User: How can a nanobody grip a mostly helical surface where a few hydrophobic side chains lie among many charged ones? The target is the bacterial 7-carboxy-7-deazaguanine synthase QueE.

Target sequence: MPIEQVDKRVSIVMDIKTPASKESDKNRFENIAFLKPSDQVKFVICDEKDYLWSKAKLDQYDLCTKVDEILFSPSFEEIEPAQLAEWILRDKLKIRMQMQLHKQIWGSVAGK

Starting nanobody: EVQLVESGGGLVQAGGSLRLSCVASGIGSNLDYMAWYRQPPGNERDWVATIFKERTYYADSVKGRFTVSRDNAKNTLYLQMNSLEPEDTATYYCWDFQRDIWGQGTLVTVSS

Here is the predicted structure of the unmutated complex.
């Protein structure tokens, strides 16, 4: 469903696919125009290249002014959470870091 | 479509200097989101320096010796490398991290 058709009272989470996902070409960046402050934008960061790419997207689309909450989540076993936190602090990004435990039981069931 | 071409590599004695160039061409090219990486022989690519708009960042191993700069009129990114050491021997790559586009690299060899 296109975001512009979702009831405006509903908060959504927009996942932006990073290069390491190999799905970055499937992002629908035109949906950014329909984000509300109550919505969230989330990036899963697998390596330094993902971090730099994602930081460029924050700036390119001015995301910090469009939504109240932007999340960088370190990919389990691909990047140390401490490393991602260090980059965020160095760059003074106005975003939240989301810690997620890897759920082996649920990994293959998680939808595409 | 954006293309990047590095040049300026070569053989230099320890303590010497080189300036690398990365020419960006194509519709939509710009130099706001650029990085230098290097790949020592037999090793993985290591981050060297980043331009993020008007800010610059350097790896600790090159800080104080290397300077990244750009000339927007020539659409060219530069890496000035001073006080070169044999450990700086590598193929140097420029990377447009907004578009995820790499150059083909230029070899730098520093002899003792």
């Amino acid at each position: 469903m296109p975001i512009e058709q979702v009831d405006k009272r509903v908060s959504i989470v927009m996942d932006i696919k990073t290069p390491a996902s190999k799905e970055s070409d499937k992002n629908r960046f035109e949906n950014i125009a329909f984000l509300k402050p109550s919505d969230q934008v989330k990036f899963v960061i697998c390596d330094e290249k993902d971090y730099l790419w994602s930081k460029a997207k924050l700036d390119q689309y001015d995301l910090c002014t469009k939504v109240d909450e932007i999340l960088f989540s370190p990919s389990f076993e691909e990047i140390e959470p401490a490393q991602l936190a260090e980059w965020i602090l160095r760059d003074k990004l106005k975003i939240r870091m989301q810690m997620q435990l890897h759920k082996q039981i649920w990994g293959s069931v998680a939808g595409k | 479509e954006v293309q990047l071409v590095e040049s300026g590599g070569g053989l230099v004695q320890a303590g010497g200097s080189l300036r690398l160039s990365c020419v960006a061409s194509g519709i939509g090219s710009n130099l706001d989101y650029m990085a230098w990486y290097r790949q020592p022989p037999g090793n993985e690519r290591d981050w060297v320096a980043t331009i993020f708009k008007e800010r610059t960042y350097y790896a600790d191993s090159v800080k104080g010796r290397f300077t990244v700069s750009r000339d927007n009129a020539k659409n060219t990114l530069y890496l000035q490398m001073n006080s070169l050491e044999p450990e700086d021997t590598a193929t140097y790559y420029c990377w447009d991290f907004q578009r995820d586009i790499w150059g083909q690299g230029t070899l730098v060899t520093v002899s003792s």

Model: It has to cover nonpolar surface without burying unpartnered charges. Numbering here is sequential along each chain, with no antibody scheme. At the start, binder Tyr33 in CDR1 and Phe52 and Lys53 in CDR2 gather around target Asp59. In CDR3, Trp95, Phe97 and Gln98 span target Lys49 to Gln60, while framework residues meet target Glu48 and Lys49. All structures and binding effects are computed and would need experimental confirmation.

User: With that design as the reference, does F52L/F97I enhance binding?

Model: No, it reduces predicted binding, so the reference stays. Binder Phe52 rests against target Lys55, Ala56 and Asp59, and binder Phe97 against target Leu52 and Ala56. The mutant has no reliable pose, suggesting that smaller aliphatic groups cannot replace both rings at once.

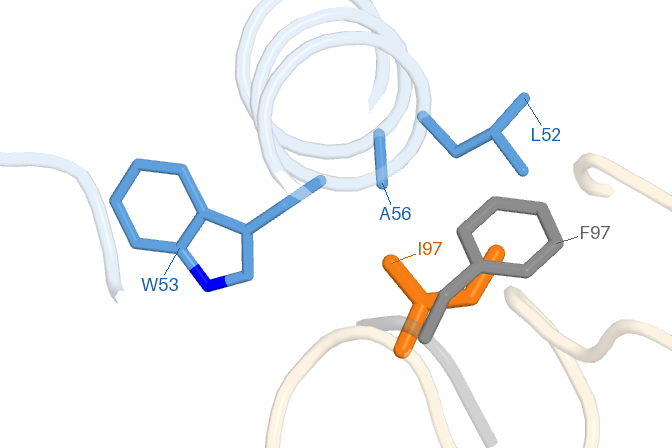
F97I beside target Leu52, Trp53 and Ala56, with the old side chain gray, the new one orange and target residues blue. Only one of the repeated predictions is pictured each time, with dashes for its possible hydrogen bonds; the text goes by what most predictions agree on, which may be fewer bonds.

User: Does W95E/Q98W gain or lose affinity?

Model: It gains a great deal of predicted affinity and becomes the reference. Binder Trp95 gives up target Lys49 and Leu52, and its replacement has no stable contact. Where binder Gln98 reaches only target Gln60, the tryptophan lies against target Asp59 and Gln60, with backbone hydrogen bonds to Lys57 and Gln60. The pose shifts: binder Tyr33 and Phe52 leave target Asp59, and framework Glu44 pairs with target Lys22. The broad indole plausibly helps, but either change could drive the gain.

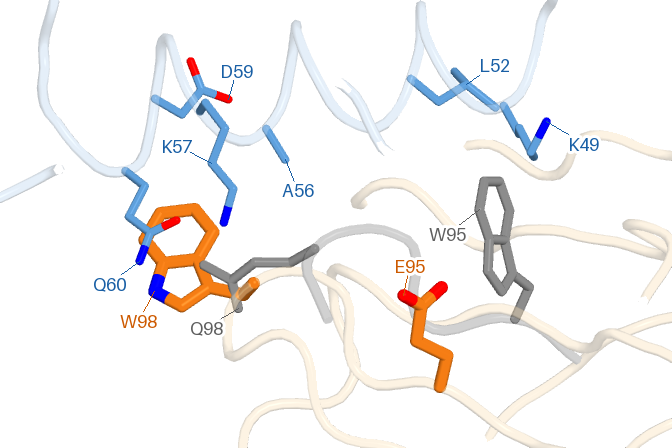
W95E/Q98W with target Lys49, Leu52, Lys57, Asp59 and Gln60.

User: Does F52Y/Y57L undermine what the reference does well?

Model: No, it builds on it, with better predicted binding, and both CDR2 changes carry forward. Binder Tyr52 covers target Leu52, Lys55 and Ala56, just as the phenylalanine does. Binder position 57 extends its reach from target Leu52 to Glu48 and Lys49 too. New salt bridges may contribute, joining binder Asp46 to target Lys22 and binder Arg55 to target Glu48.

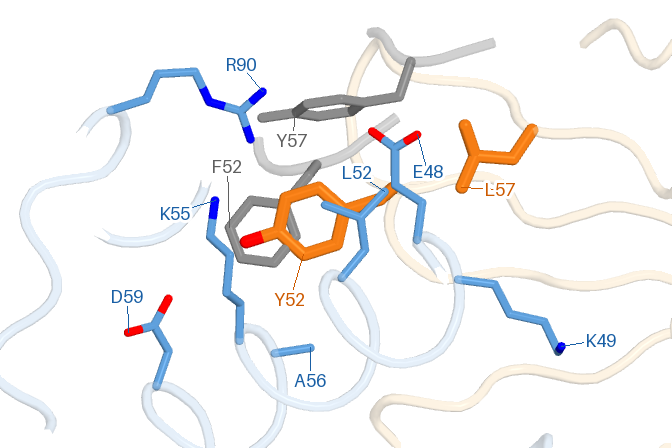
F52Y/Y57L with target Glu48, Lys49, Leu52, Lys55 and Ala56.

User: Does Y33L/Y52S enhance binding?

Model: No, predicted binding falls sharply. Binder Tyr33 and Tyr52 both touch target Ala56, and without them no convincing pose emerges. An alanine's tiny side chain leaves room that large rings may be needed to fill.

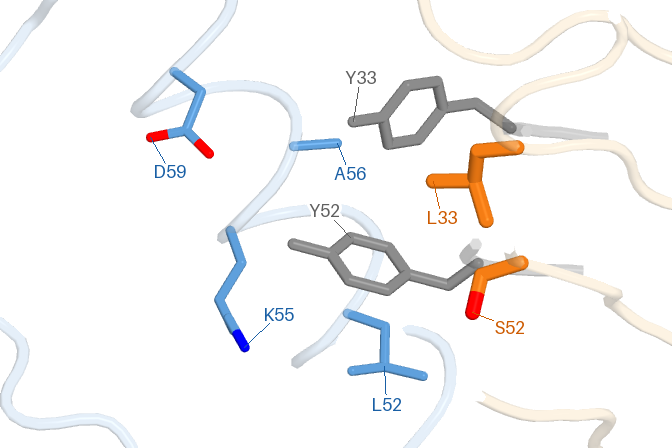
Y33L/Y52S laid onto the reference pose, near target Leu52, Lys55, Ala56 and Asp59.

User: Does Y52W/L57I gain or lose affinity?

Model: Neither; predicted affinity is about the same, and the reference stays. Binder Trp52 keeps target Leu52 and Lys55, trading Ala56 for a hydrogen bond to the Leu52 backbone. Binder Ile57 keeps the leucine's partners, though the bridge from binder Asp46 to target Lys22 goes. Binder position 52 apparently accepts different aromatic rings.

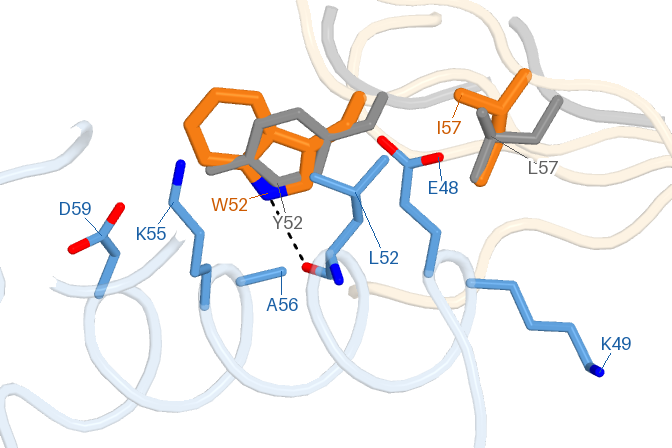
Y52W/L57I with target Glu48, Lys49, Leu52 and Lys55.

User: Does Y52V/W98E undermine the reference?

Model: Yes, severely in the prediction, which cannot place the mutant reliably. Valine removes the ring at binder position 52, while glutamate replaces an indole lying across target Ala56, Asp59 and Gln60. Besides covering less surface, the acid may be repelled by that aspartate.

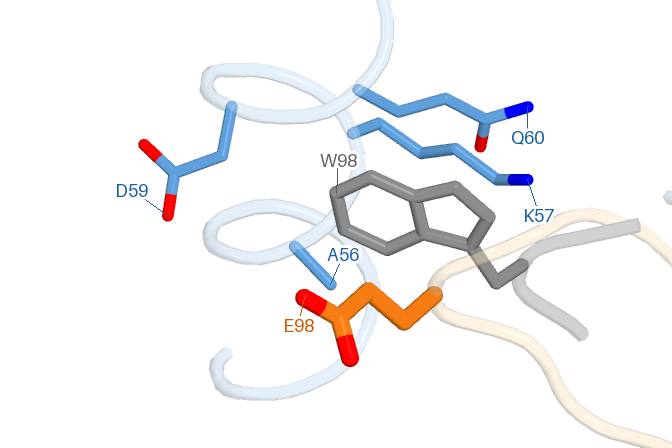
W98E with target Ala56, Lys57, Asp59 and Gln60.

User: Does F97E/D100E enhance binding?

Model: No, it greatly reduces predicted binding. Binder Phe97 sits against target Trp53 and Ala56, and binder Asp100 forms a salt bridge with target Lys57. Neither glutamate holds a contact, and the framework's links to target Lys22 vanish, despite new salt bridges from CDR2. A charge probably suits the phenylalanine's nonpolar niche poorly.

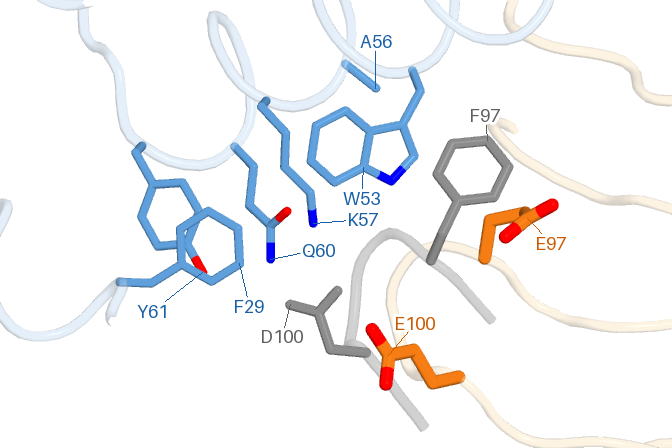
F97E/D100E with target Trp53, Ala56 and Lys57.

User: Does F97D/W98Y gain or lose affinity?

Model: It loses much of its predicted affinity and has no dependable pose. The two original CDR3 rings cover target Trp53, Ala56, Asp59 and Gln60. Tyrosine keeps a smaller ring, but aspartate brings a charge that is probably costly to bury.

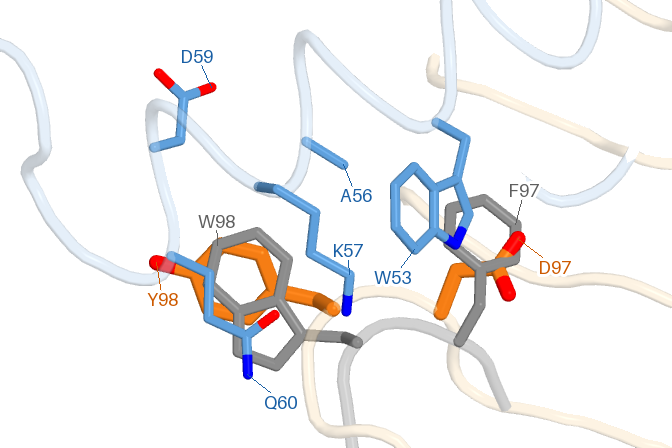
F97D/W98Y with target Trp53, Ala56, Asp59 and Gln60.

User: Does R55E/F97M undermine the reference?

Model: Yes, predicted binding is weaker. Reversing the charge at binder position 55 swaps a salt bridge with target Glu48 for one with target Lys55. Binder Met97 keeps target Trp53 and the backbone hydrogen bond to Lys57, but both it and binder Trp98 lose target Ala56. That thinner coverage may explain the decline.

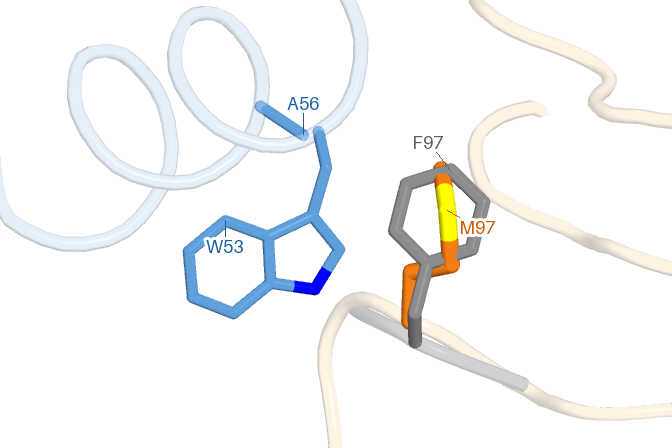
F97M with target Trp53 and Ala56.

User: Does Y52Q/F97N enhance binding?

Model: No, modelled binding is far weaker. Binder Gln52 touches target Leu52 and hydrogen-bonds to its backbone, but releases Lys55 and Ala56. Binder Asn97 retains target Trp53 and Lys57, yet loses Ala56, as does binder Trp98. Polar amides seem poor substitutes for the rings' surface.

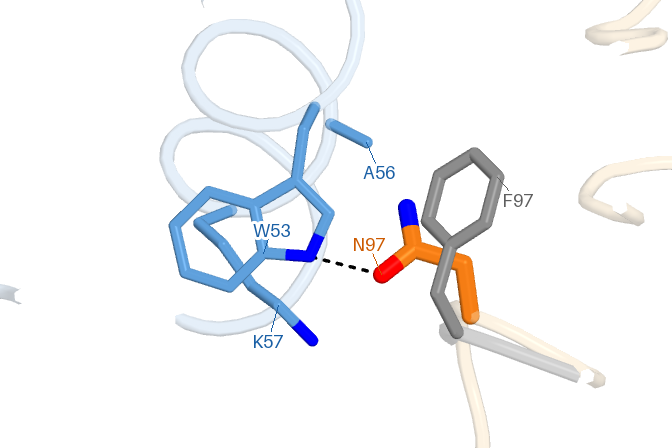
F97N with target Trp53, Ala56 and Lys57.

User: Does T50V/L57Y gain or lose affinity?

Model: It gains predicted affinity and becomes the reference. In CDR2, binder Thr50 only grazes target Lys49, whereas valine nestles against Lys49 and Leu52. The restored binder Tyr57 touches just target Leu52, and framework Tyr37 gains a hydrogen bond to target Lys49, although binder Asp46 and Arg55 lose their salt bridges. Exchanging threonine's hydroxyl for a methyl plausibly suits this nonpolar spot, but the two changes are not tested apart.

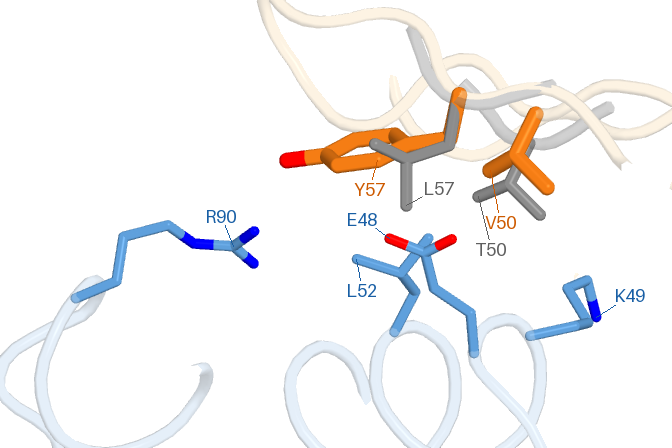
T50V/L57Y near target Glu48, Lys49, Leu52 and Arg90, with the earlier binder laid onto the mutant's pose.

User: Does V50T/W98E undermine this reference?

Model: Yes, predicted binding drops steeply, with no clear pose. Threonine returns a hydroxyl to where valine meets target Lys49 and Leu52. An earlier reference tolerates that threonine, so suspicion falls more on replacing binder Trp98 with an acid beside target Asp59.

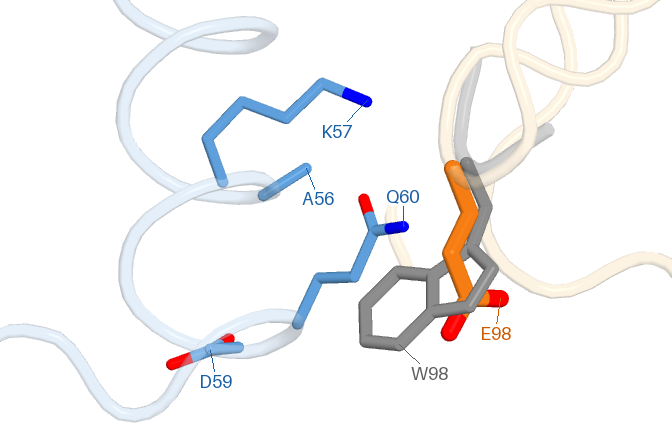
W98E beside target Ala56, Lys57, Asp59 and Gln60.

User: Does V50E/W98A enhance binding?

Model: No, it greatly reduces predicted binding and leaves the placement uncertain. Glutamate puts a charge where binder Val50 meets target Leu52, and alanine is presumably too small to cover target Ala56, Asp59 and Gln60 as the indole does.

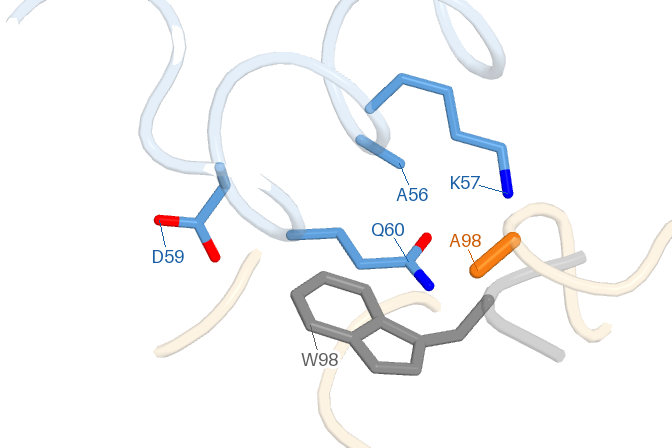
W98A with target Ala56, Lys57, Asp59 and Gln60.

User: Does Y57W/E95W gain or lose affinity?

Model: It loses heavily in predicted affinity, and no trustworthy pose appears. In the reference, binder Glu95 now forms a salt bridge with target Lys49, which tryptophan cannot make. The other change enlarges the ring beside target Leu52, so crowding may also contribute.

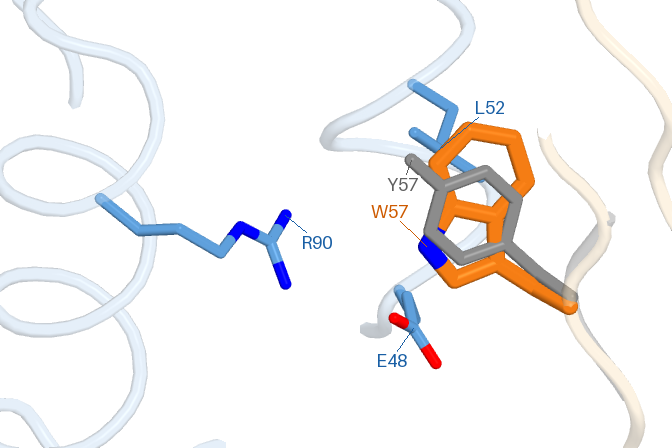
Y57W laid onto the reference pose, near target Glu48, Leu52 and Arg90.

User: Does Y52V/W98L undermine the reference?

Model: Yes, expected binding is far poorer and the pose unresolved. The original rings together span target Leu52 to Gln60. Both replacements are hydrophobic, which suggests that size and flat shape matter at one or both positions.

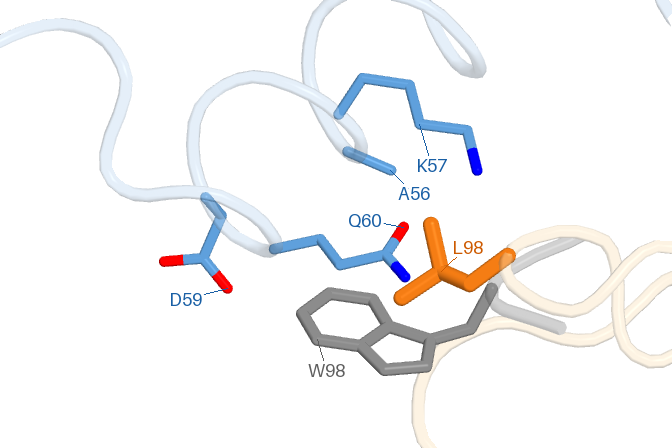
W98L with target Ala56, Lys57, Asp59 and Gln60.

User: Does K53E/F97D enhance binding?

Model: No, predicted binding is much reduced, without a settled pose. Binder Lys53 pairs with target Asp59, so reversing its charge could turn attraction into repulsion. Aspartate also removes the ring that lies against target Lys49, Trp53 and Ala56.

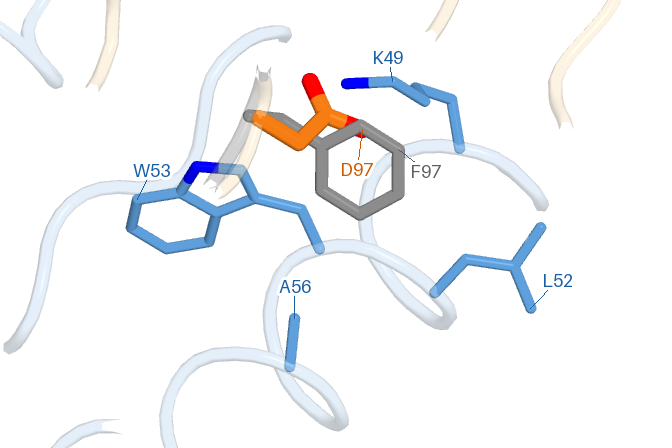
F97D laid onto the reference pose, near target Lys49, Leu52, Trp53 and Ala56.

User: Does Y52P/Y57M gain or lose affinity?

Model: It suffers a large predicted loss. Binder Pro52 keeps only target Leu52, while binder position 57 moves from that leucine to target Glu48. The salt bridge between binder Lys53 and target Asp59 also breaks, perhaps because proline reshapes CDR2.

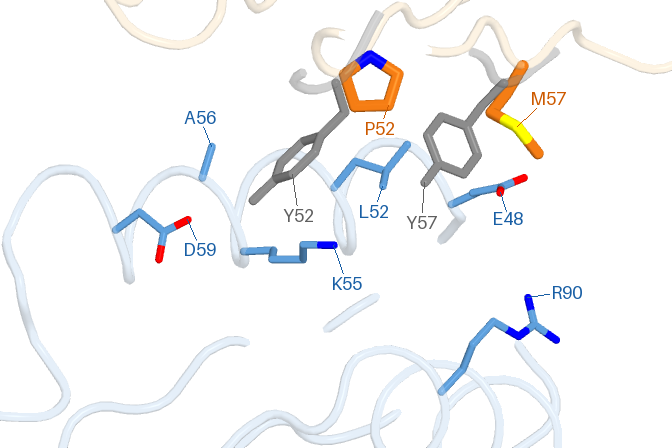
Y52P/Y57M with target Glu48, Leu52, Lys55, Ala56 and Asp59.

User: Does E95I/F97S undermine the reference?

Model: Yes, by a wide predicted margin. Binder Ile95 loses the salt bridge to target Lys49 and finds no lasting partner. Binder Ser97 keeps the backbone hydrogen bond to target Lys57 but none of the ring's packing. Binder Asp46 picks up target Lys49, apparently without making up the loss.

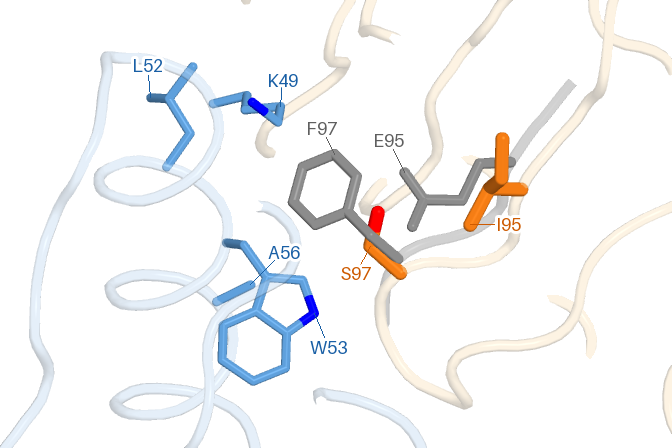
E95I/F97S with target Lys49, Leu52, Trp53 and Ala56.

User: Does Y52V/E95W enhance binding?

Model: No, computed binding is far weaker, with no well-defined pose. The mutant removes both the ring over target Leu52, Lys55 and Ala56 and the acid paired with target Lys49. Either loss could be responsible.

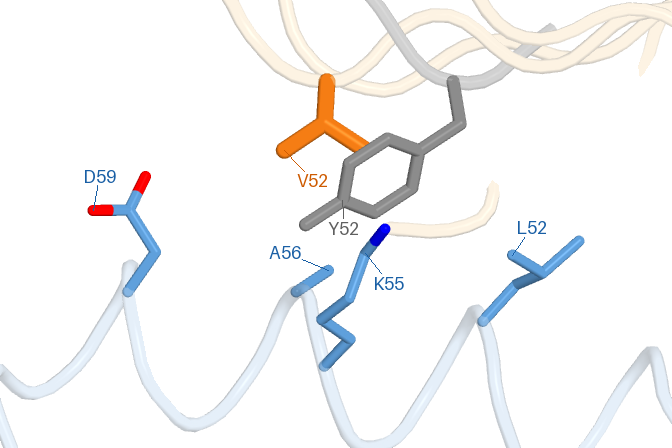
Y52V with target Leu52, Lys55, Ala56 and Asp59.

User: Which design is best overall?

Model: The one carrying T50V/F52Y/W95E/Q98W, with binder position 57 back at its original tyrosine. It is predicted to bind far better than the start, with a confidently modelled interface.

Final nanobody: EVQLVESGGGLVQAGGSLRLSCVASGIGSNLDYMAWYRQPPGNERDWVAVIYKERTYYADSVKGRFTVSRDNAKNTLYLQMNSLEPEDTATYYCEDFWRDIWGQGTLVTVSS

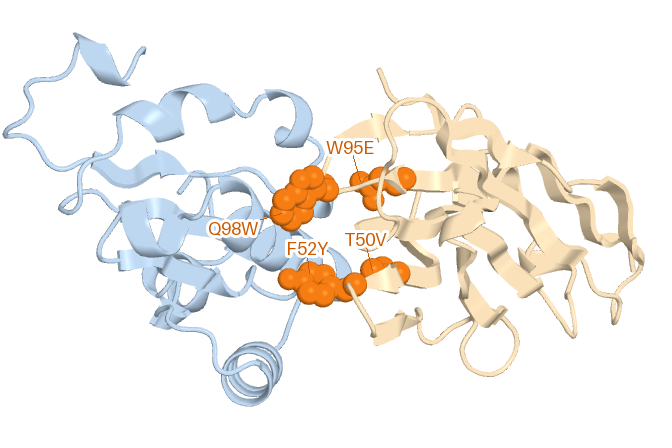
The whole final complex, with the target pale blue, the binder pale orange and the side chains that differ from the start as orange spheres.

User: What does this target want from a binder?

Model: The predictions favor aromatic coverage around target Ala56. That means tyrosine or another aromatic at binder position 52 over target Leu52 and Lys55, binder Phe97 against target Trp53, and binder Trp98 along target Asp59 and Gln60. A small hydrophobic valine at binder position 50, together with Tyr57, adds cover on target Leu52.

Around this core they favor complementary charges: binder Glu95 with target Lys49, binder Lys53 with target Asp59, binder Asp100 with target Lys57, and binder Glu44 with target Lys22. Because the changes come in pairs, each position's role is an inference. The predictions disfavor trading the rings at binder positions 52, 97 and 98 for aliphatic or small polar side chains, placing acids at 97 or 98, and making position 95 hydrophobic once its salt bridge has formed.